Side-chain edits in a minibinder against ribosomal RNA small subunit methyltransferase I

The target is bacterial ribosomal RNA small subunit methyltransferase I.

Target sequence: MGKLYLVATPIGNLEDISLRALRVLQEVHMVACEDTRHTQVLLRKHEIRAKHLTSYTEFNHRRKSAELVGQLDRGWDVALVTDAGTPGLSDPGEQLVKAAIAAGHEVVPIPGPAAAIAALVASGLPTREFTFVGFPEKKSGARRRELERLLADARTVVIYESPYRVGDLLADLAAVAPDARVAVARELTKLHEEIVRGTASEVAAHYASGRPKGEITVVVAPSKNAGERDDREPEPGSER

Starting binder sequence: MTEEEKEEMRKILDRKMDGLWALMEDTRADHYEVKDNGGSPAVAEALIELLADIFEPMDVVYQKLFKLALM

Predicted structure:
């Protein structure tokens, strides 16, 4: 009757771990993580003595899922964490969640940091409907087709990208939708956090002259000239 | 074990972990080289299995480091 806990962790600021995340990490029998050395730093900083810590990565998840479900079957509680943020989002944790559910175990999300959501809500772009795509196609031609498809839906799009590739992503975005509204968030929660906003053309030009540092989240919405409206915007005198 | 013996053992285990991390990183680079440059899918899959194998002793060494800290 073991439970699988999905524990969100800080994305750059250790103060962002929740009180319930700390309690769960202290109480579970096993903490599964991407990088045991990285996770140990977080645990030590908060004086958490995990009973067991094991790896769960894109390379071993098939083998480790069976092992961890076996531990759940034996009554062990397992906490899944990632290196930063919410487990199961653009990582192999989705496979463990599926396996635990199929084996009849309760899956308990412990809410917390997610760079995609932080960037979205700070972007100033519509939030009612959005598409999160993780990391886009690496090759320019395929990436341009992907961007055209995503923007045709008239929804905000949230994209993770590396500092080494974000310039190329923004150049492709400017090529396919130069007037799209863009917010580029970097180093969220850290000392030098920054959000740069503008049209795709303006933001691409901003990043053409230098490579940013840190982790990047790009938020994109179609141009308002397409007649888009946020349904949650209040009208004067209409609130009930 | 004395506190000095624990510290000696911790240093040994740390060196083993550093070696295992270096092996994992080198093997991961080989996997992506094969996968991203048109190499054999069978070789790329075998490298995934090798990576999964490398994580086993990494977990073992980490458990020993963890238990040593509890002594």
């Amino acid at each position: 009757m073991g439970k699988l806990y999905l524990v969100a962790t800080p994305i750059g600021n250790l103060e962002d771990i929740s009180l319930r995340a700390l309690r769960v990490l202290q109480e579970v029998h096993m903490v599964a993580c991407e990088d045991t050395r990285h996770t140990q730093v977080l645990l030590r900083k908060h004086e958490i003595r995990a009973k067991h810590l094991t790896s769960y990565t894109e390379f071993n998840h098939r083998r480790k899922s069976a092992e961890l479900v076996g531990q759940l079957d034996r009554g062990w509680d397992v906490a899944l964490v990632t290196d930063a943020g919410t487990p199961g989002l653009s990582d192999p944790g989705e496979q463990l969640v599926k396996a635990a559910i199929a084996a009849g175990h309760e899956v308990v999300p412990i809410p917390g940091p997610a760079a995609a959501i932080a960037a979205l809500v700070a972007s100033g772009l519509p939030t009612r409907e959005f598409t999160f795509v993780g990391f886009p196609e690496k090759k320019s031609g395929a990436r341009r087709r992907e961007l055209e498809r995503l923007l045709a839906d008239a929804r905000t799009v949230v994209i993770y990208e590396s500092p080494y590739r974000v310039g190329d992503l923004l150049a492709d975005l400017a090529a396919v939708a130069p007037d799209a509204r863009v917010a580029v968030a970097r180093e969220l929660t850290k000392l030098h956090e920054e959000i740069v906003r503008g049209t795709a053309s303006e933001v691409a030009a901003h990043y053409a002259s230098g490579r940013p540092k840190g982790e990047i989240t790009v938020v994109v919405a179609p141009s308002k000239n397409a007649g888009e409206r946020d349904d949650r915007e209040p009208e004067p005198g209409s609130e009930r | 074990m004395t506190e000095e013996e624990k510290e000696e053992m911790r240093k040994i285990l740390d060196r083993k972990m550093d070696g295992l991390w270096a092996l994992m990183e080198d093997t991961r680079a080989d996997h992506y080289e094969v996968k991203d440059n048109g190499g054999s899918p069978a070789v790329a899959e075998a490298l995934i299995e090798l990576l999964a194998d490398i994580f086993e002793p990494m977990d073992v060494v980490y458990q020993k480091l963890f238990k040593l800290a509890l002594m």

All structures and outcomes described here are model-based predictions, and none has been tested by experiment.

The first design, L51F, is predicted to engage the target far less strongly than the starting binder. Leu51, in the binder's second helix, rests against Phe59 in a target loop, whereas the variant has no reliable bound arrangement. The larger, more rigid ring probably does not fit there. The starting binder remains the working design.

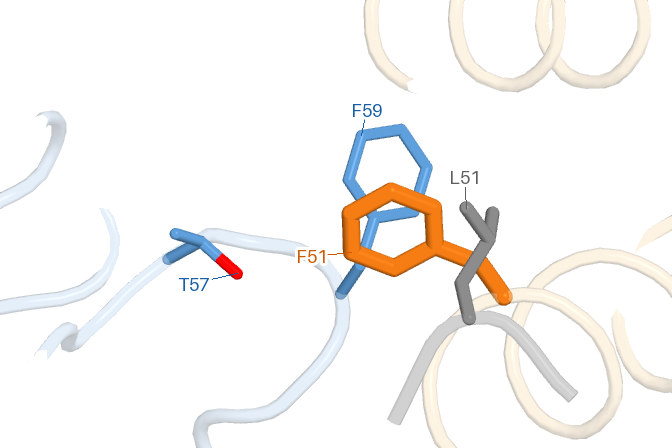
L51F beside target Thr57 and Phe59, with the old side chain in gray, the new one in orange and target residues in blue. Dashes in these pictures mark polar contacts in a single prediction; only those that persist from model to model count as bonds in the text.

Our model suggests that F55Y enhances recognition of the target. Also in the second helix, Tyr55 lies against target Thr57, Phe59 and Asn60, just as phenylalanine does. The contacts do not explain the gain, although a hydroxyl may suit this partly polar loop. F55Y is carried forward.

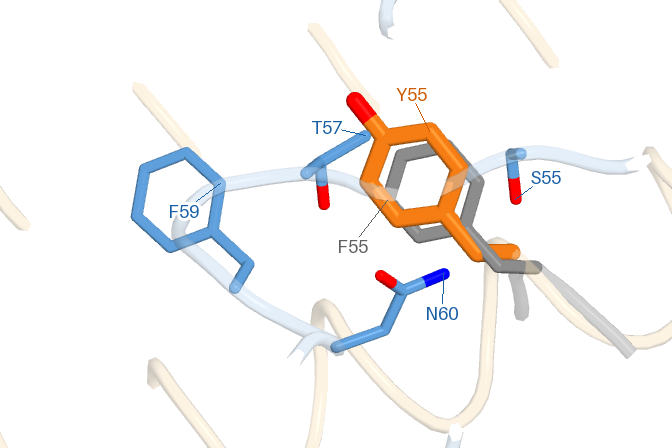
F55Y with target Ser55, Thr57, Phe59 and Asn60.

In simulations of the complex, the E45V variant is predicted to bind far less favorably than the working design. Glu45, in the second helix, forms a salt bridge with target Arg62; with valine, the binder cannot be placed with confidence. A nonpolar, beta-branched residue may be poorly suited to a helical site facing an arginine. Glu45 stays.

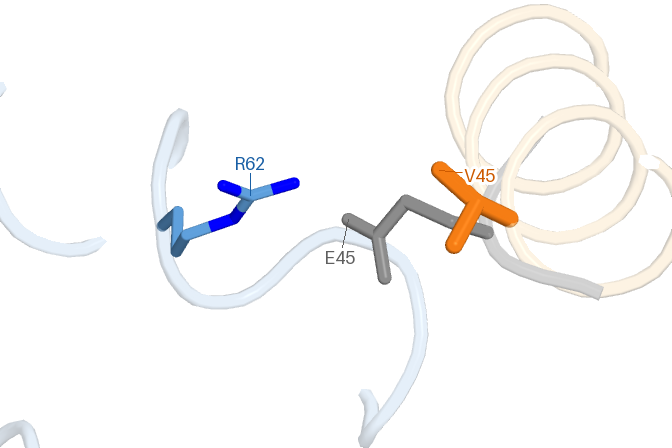
E45V with target Arg62.

The A52T variant is expected to engage the target far less strongly than the working design. Binder Ala52 fits against target Asn60 and Arg63, and threonine yields no dependable complex. This part of the second helix likely approaches the target too closely for a branched side chain, so alanine is retained.

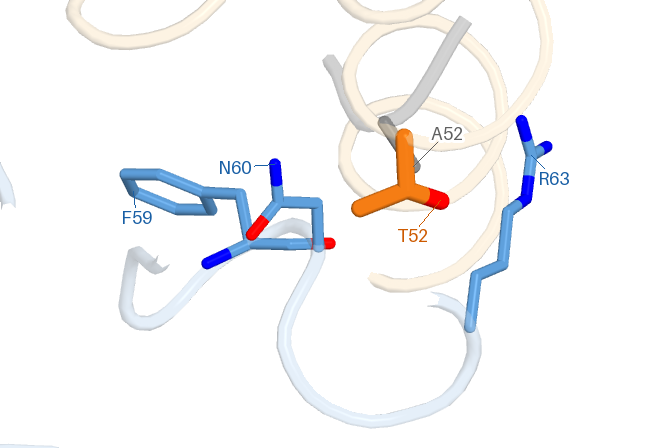
A52T laid onto the earlier design's pose, with target Phe59, Asn60 and Arg63.

According to the model, Q63F has little effect on recognition. Binder Gln63 hydrogen-bonds to the backbone of target Leu53, while phenylalanine leans on target Lys51 and His52. Elsewhere, binder Leu70 gains contact with target Arg49, but binder Asp18 loses its salt bridge to target Arg37, and binder Ala52 its packing against target Arg63. Gains and losses may cancel, and the edit is not kept.

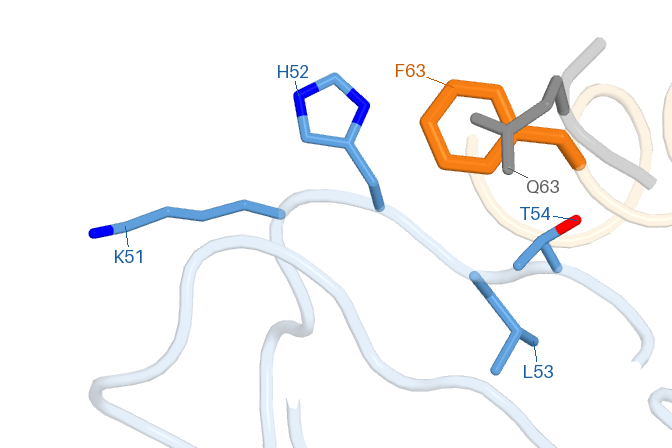
Q63F with target Lys51, His52, Leu53 and Thr54.

When simulated with the target, the F66M variant is computed to bind about as favorably as the working design. Phe66, late in the second helix, contacts target Ala50 and Lys51; methionine reaches Ala50, His52 and Leu53. A flexible hydrophobic chain apparently can stand in for the ring. The working design is unchanged.

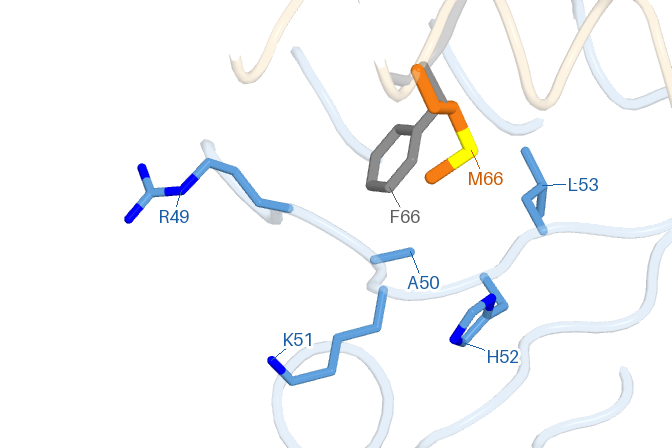
F66M with target Ala50, Lys51, His52 and Leu53.

The L70E variant is predicted to engage the target about as strongly as the working design. Leu70, near the binder's C terminus, only grazes target Arg49, and glutamate finds no lasting partner despite its complementary charge. There seems to be little to lose or gain, and the edit is set aside.

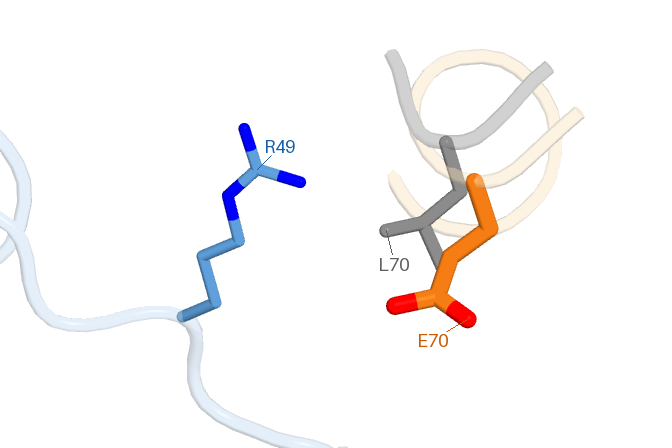
L70E with target Arg49.

Our model suggests that Y62A greatly enhances recognition. Tyr62, in the second helix, lies against Thr36 and Arg37 of a target helix, and alanine keeps only the Thr36 contact. Binder Gln63 gains a hydrogen bond to the backbone of target Lys51, and binder Phe66 and Leu70 gain packing against target Leu43 and Arg49, respectively. Binder His31 and Ile48 lose contact with target Phe59. Removing the bulky ring plausibly lets the end of the helix settle closer to the target. Y62A joins F55Y in the working design.

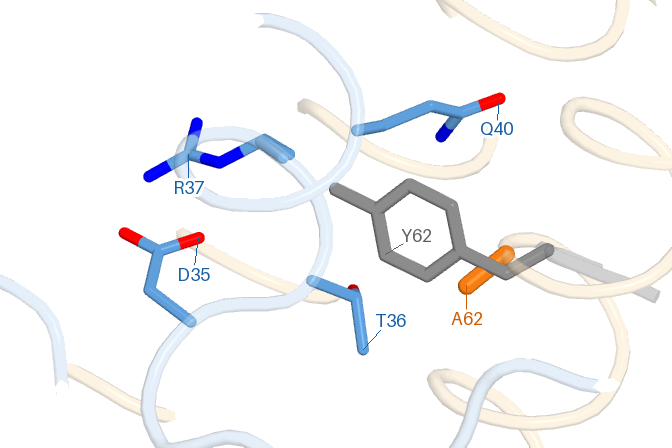
Y62A with target Asp35, Thr36, Arg37 and Gln40.

In simulations, the D59T variant is predicted to bind far less favorably than the working design. Asp59, in the second helix, hydrogen-bonds to target Thr54 and Ser55, including the Ser55 backbone, and forms a salt bridge with target Lys64. With threonine, the model settles on no convincing complex. A neutral hydroxyl presumably cannot replace the carboxylate in this network, and Asp59 stays.

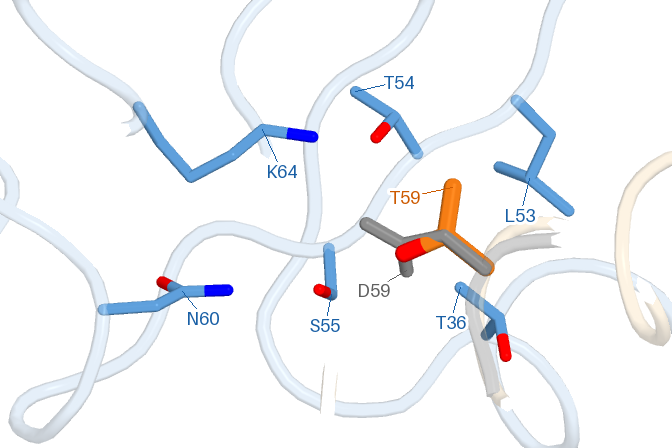
D59T laid onto the earlier design's pose, with target Thr54, Ser55 and Lys64 among the residues drawn.

The A62E variant is computed to engage the target far less strongly than the working design. Glutamate keeps alanine's contact with target Thr36 and adds a hydrogen bond to target Gln40. Binder His31 and Ile48 return to target Phe59, and binder Tyr55 meets target Ser55. These added contacts do not explain the loss, but tyrosine and glutamate both trail alanine, which suggests that the site needs a small residue. Ala62 is retained.

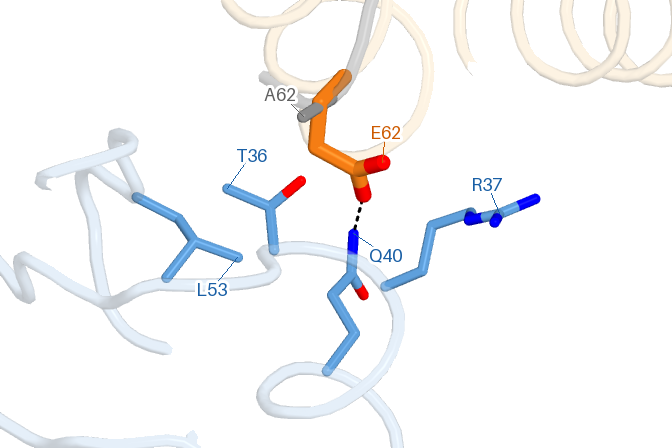
A62E with target Thr36, Arg37, Gln40 and Leu53.

The model indicates that Y55S severely hinders recognition. Serine hydrogen-bonds to target Asn60 but gives up the tyrosine's packing against target Thr57 and Phe59. Binder His31 and Ile48 regain contact with Phe59, yet the new interactions appear unable to replace an aromatic face on this loop. Tyr55 stays.

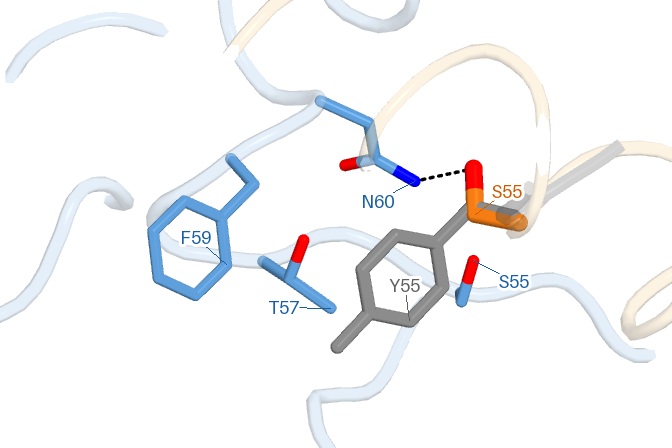
Y55S with target Ser55, Thr57, Phe59 and Asn60.

In the simulated complex, the L70Y variant is expected to bind about as favorably as the working design. Binder Leu70 now rests on target Arg49; tyrosine does the same and adds a hydrogen bond to the backbone of target Ile48. At the edge of an interface, such a bond may merely replace one to water. The edit is not carried forward.

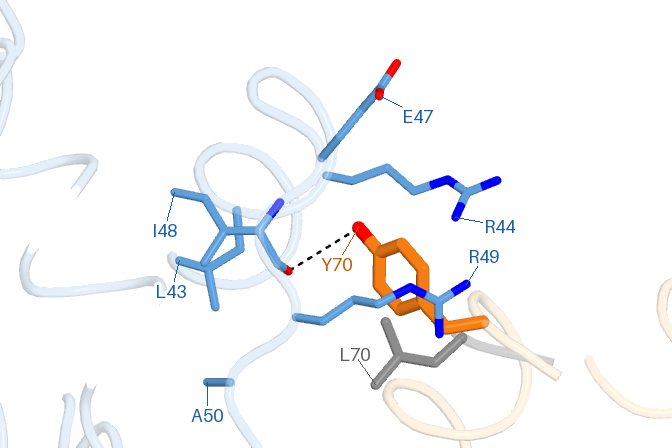
L70Y with target Ile48, Arg49 and their neighbors.

The D53Y variant is predicted to engage the target less strongly than the working design. In the second helix, the salt bridge from Asp53 to target Arg63 gives way to ring packing, and binder Glu49 loses its own bridge to that arginine. Although binder Ile48 gains contact with target Phe59, the lost charge pairing seems to matter more. Asp53 is retained.

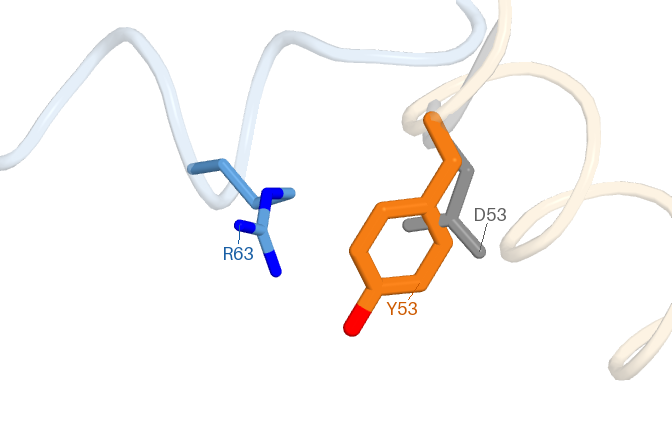
D53Y with target Arg63.

Our model suggests that D26E leaves recognition essentially unaffected. Neither acid makes a persistent target contact from this site in the binder's first helix, which probably explains the indifference. The working design keeps Asp26.

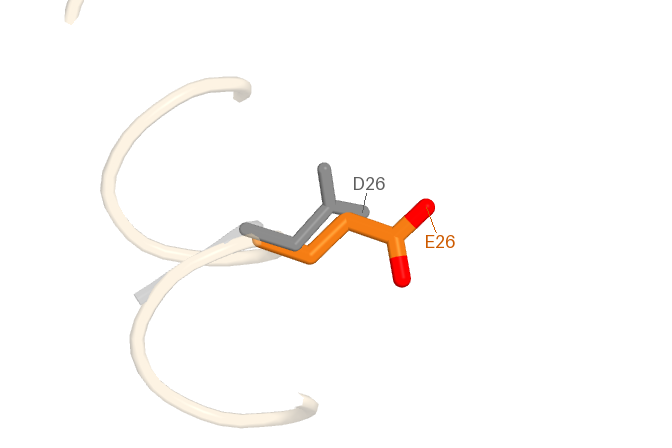
D26E, with no target residue close enough to be drawn.

In simulations with the target, the F66L variant is predicted to bind more favorably than the working design. Binder Phe66 at this stage contacts target Gln40, Leu43, Ala50 and Leu53, with a backbone hydrogen bond to Gln40. Leucine instead sits against target His52, while binder Ile48 regains target Phe59. The contacts alone do not account for the improvement, though a compact aliphatic residue may let the helix seat better. F66L is carried forward.

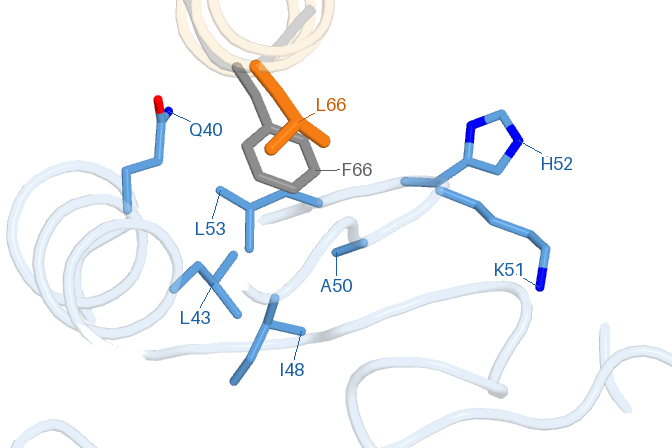
F66L with target Gln40, Leu43, Ala50, His52 and Leu53.

The E45Q variant is expected to engage the target about as strongly as the working design. The salt bridge from binder Glu45 to target Arg62 dwindles to a glancing contact. Charge therefore seems dispensable here, and the earlier loss with valine more likely reflects its shape or lack of polarity. The edit is not kept.

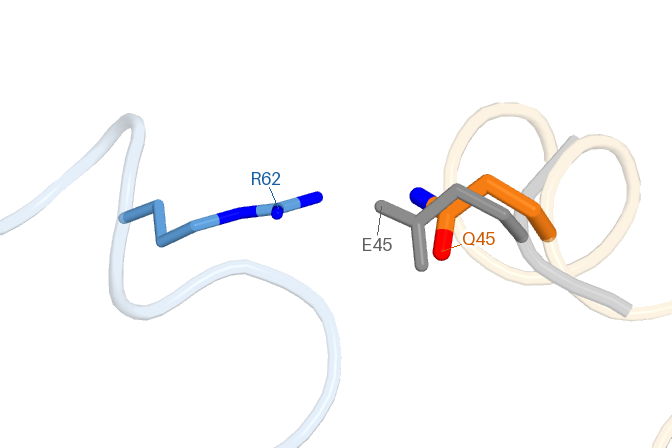
E45Q with target Arg62.

The model suggests that H31Q makes little difference to recognition. Histidine and glutamine alike only brush target Phe59 from the binder's first helix. Binder Tyr32 loses its hydrogen bond to target Glu58, apparently at little cost. His31 stays.

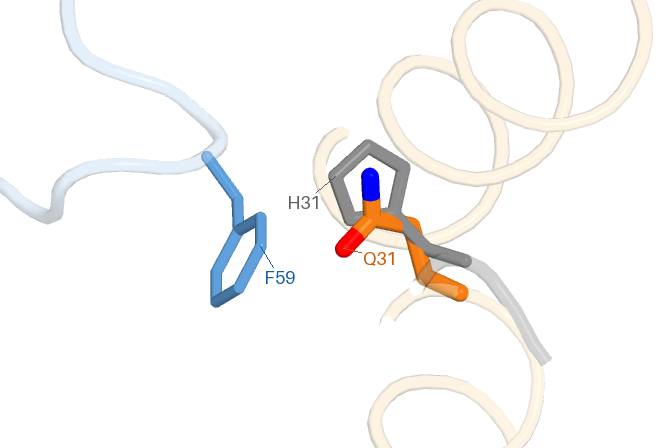
H31Q with target Phe59.

The best design overall is F55Y/Y62A/F66L. It is predicted to bind far better than the starting binder, and its interface is modeled with confidence.

Final binder sequence: MTEEEKEEMRKILDRKMDGLWALMEDTRADHYEVKDNGGSPAVAEALIELLADIYEPMDVVAQKLLKLALM

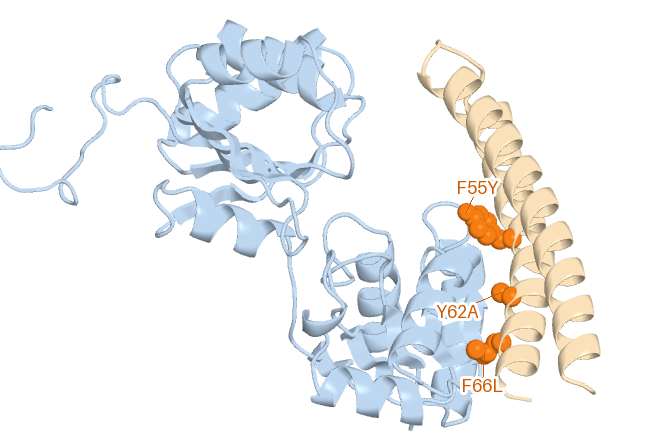
The whole final complex, with the target in pale blue, the binder in pale orange and the side chains of F55Y/Y62A/F66L as orange spheres.

The predictions favor a binder whose second helix carries most of the interface. Binder Ile48, Leu51 and Tyr55 gather around target Phe59, joined by Arg28 and Tyr32 from the first helix, while binder Met17 and Trp21 cover target Arg37. Binder position 55 does best with an aromatic ring, preferably tyrosine. Acidic residues suit the target's basic helix: binder Asp59 links target Lys64 with Thr54 and Ser55, and binder Glu49, Asp53 and Glu56 pair with target Arg63. Among the residues tried, alanine is favored at binder positions 52 and 62, leucine at 51 and 66, and glutamate or glutamine at 45.

The binder substitutions that the predictions disfavor are phenylalanine at 51, beta-branched residues at 45, 52 and 59, tyrosine at 53, serine at 55 and large side chains at 62. Positions 26, 31, 63 and 70 tolerate the edits tried, with no predicted gain.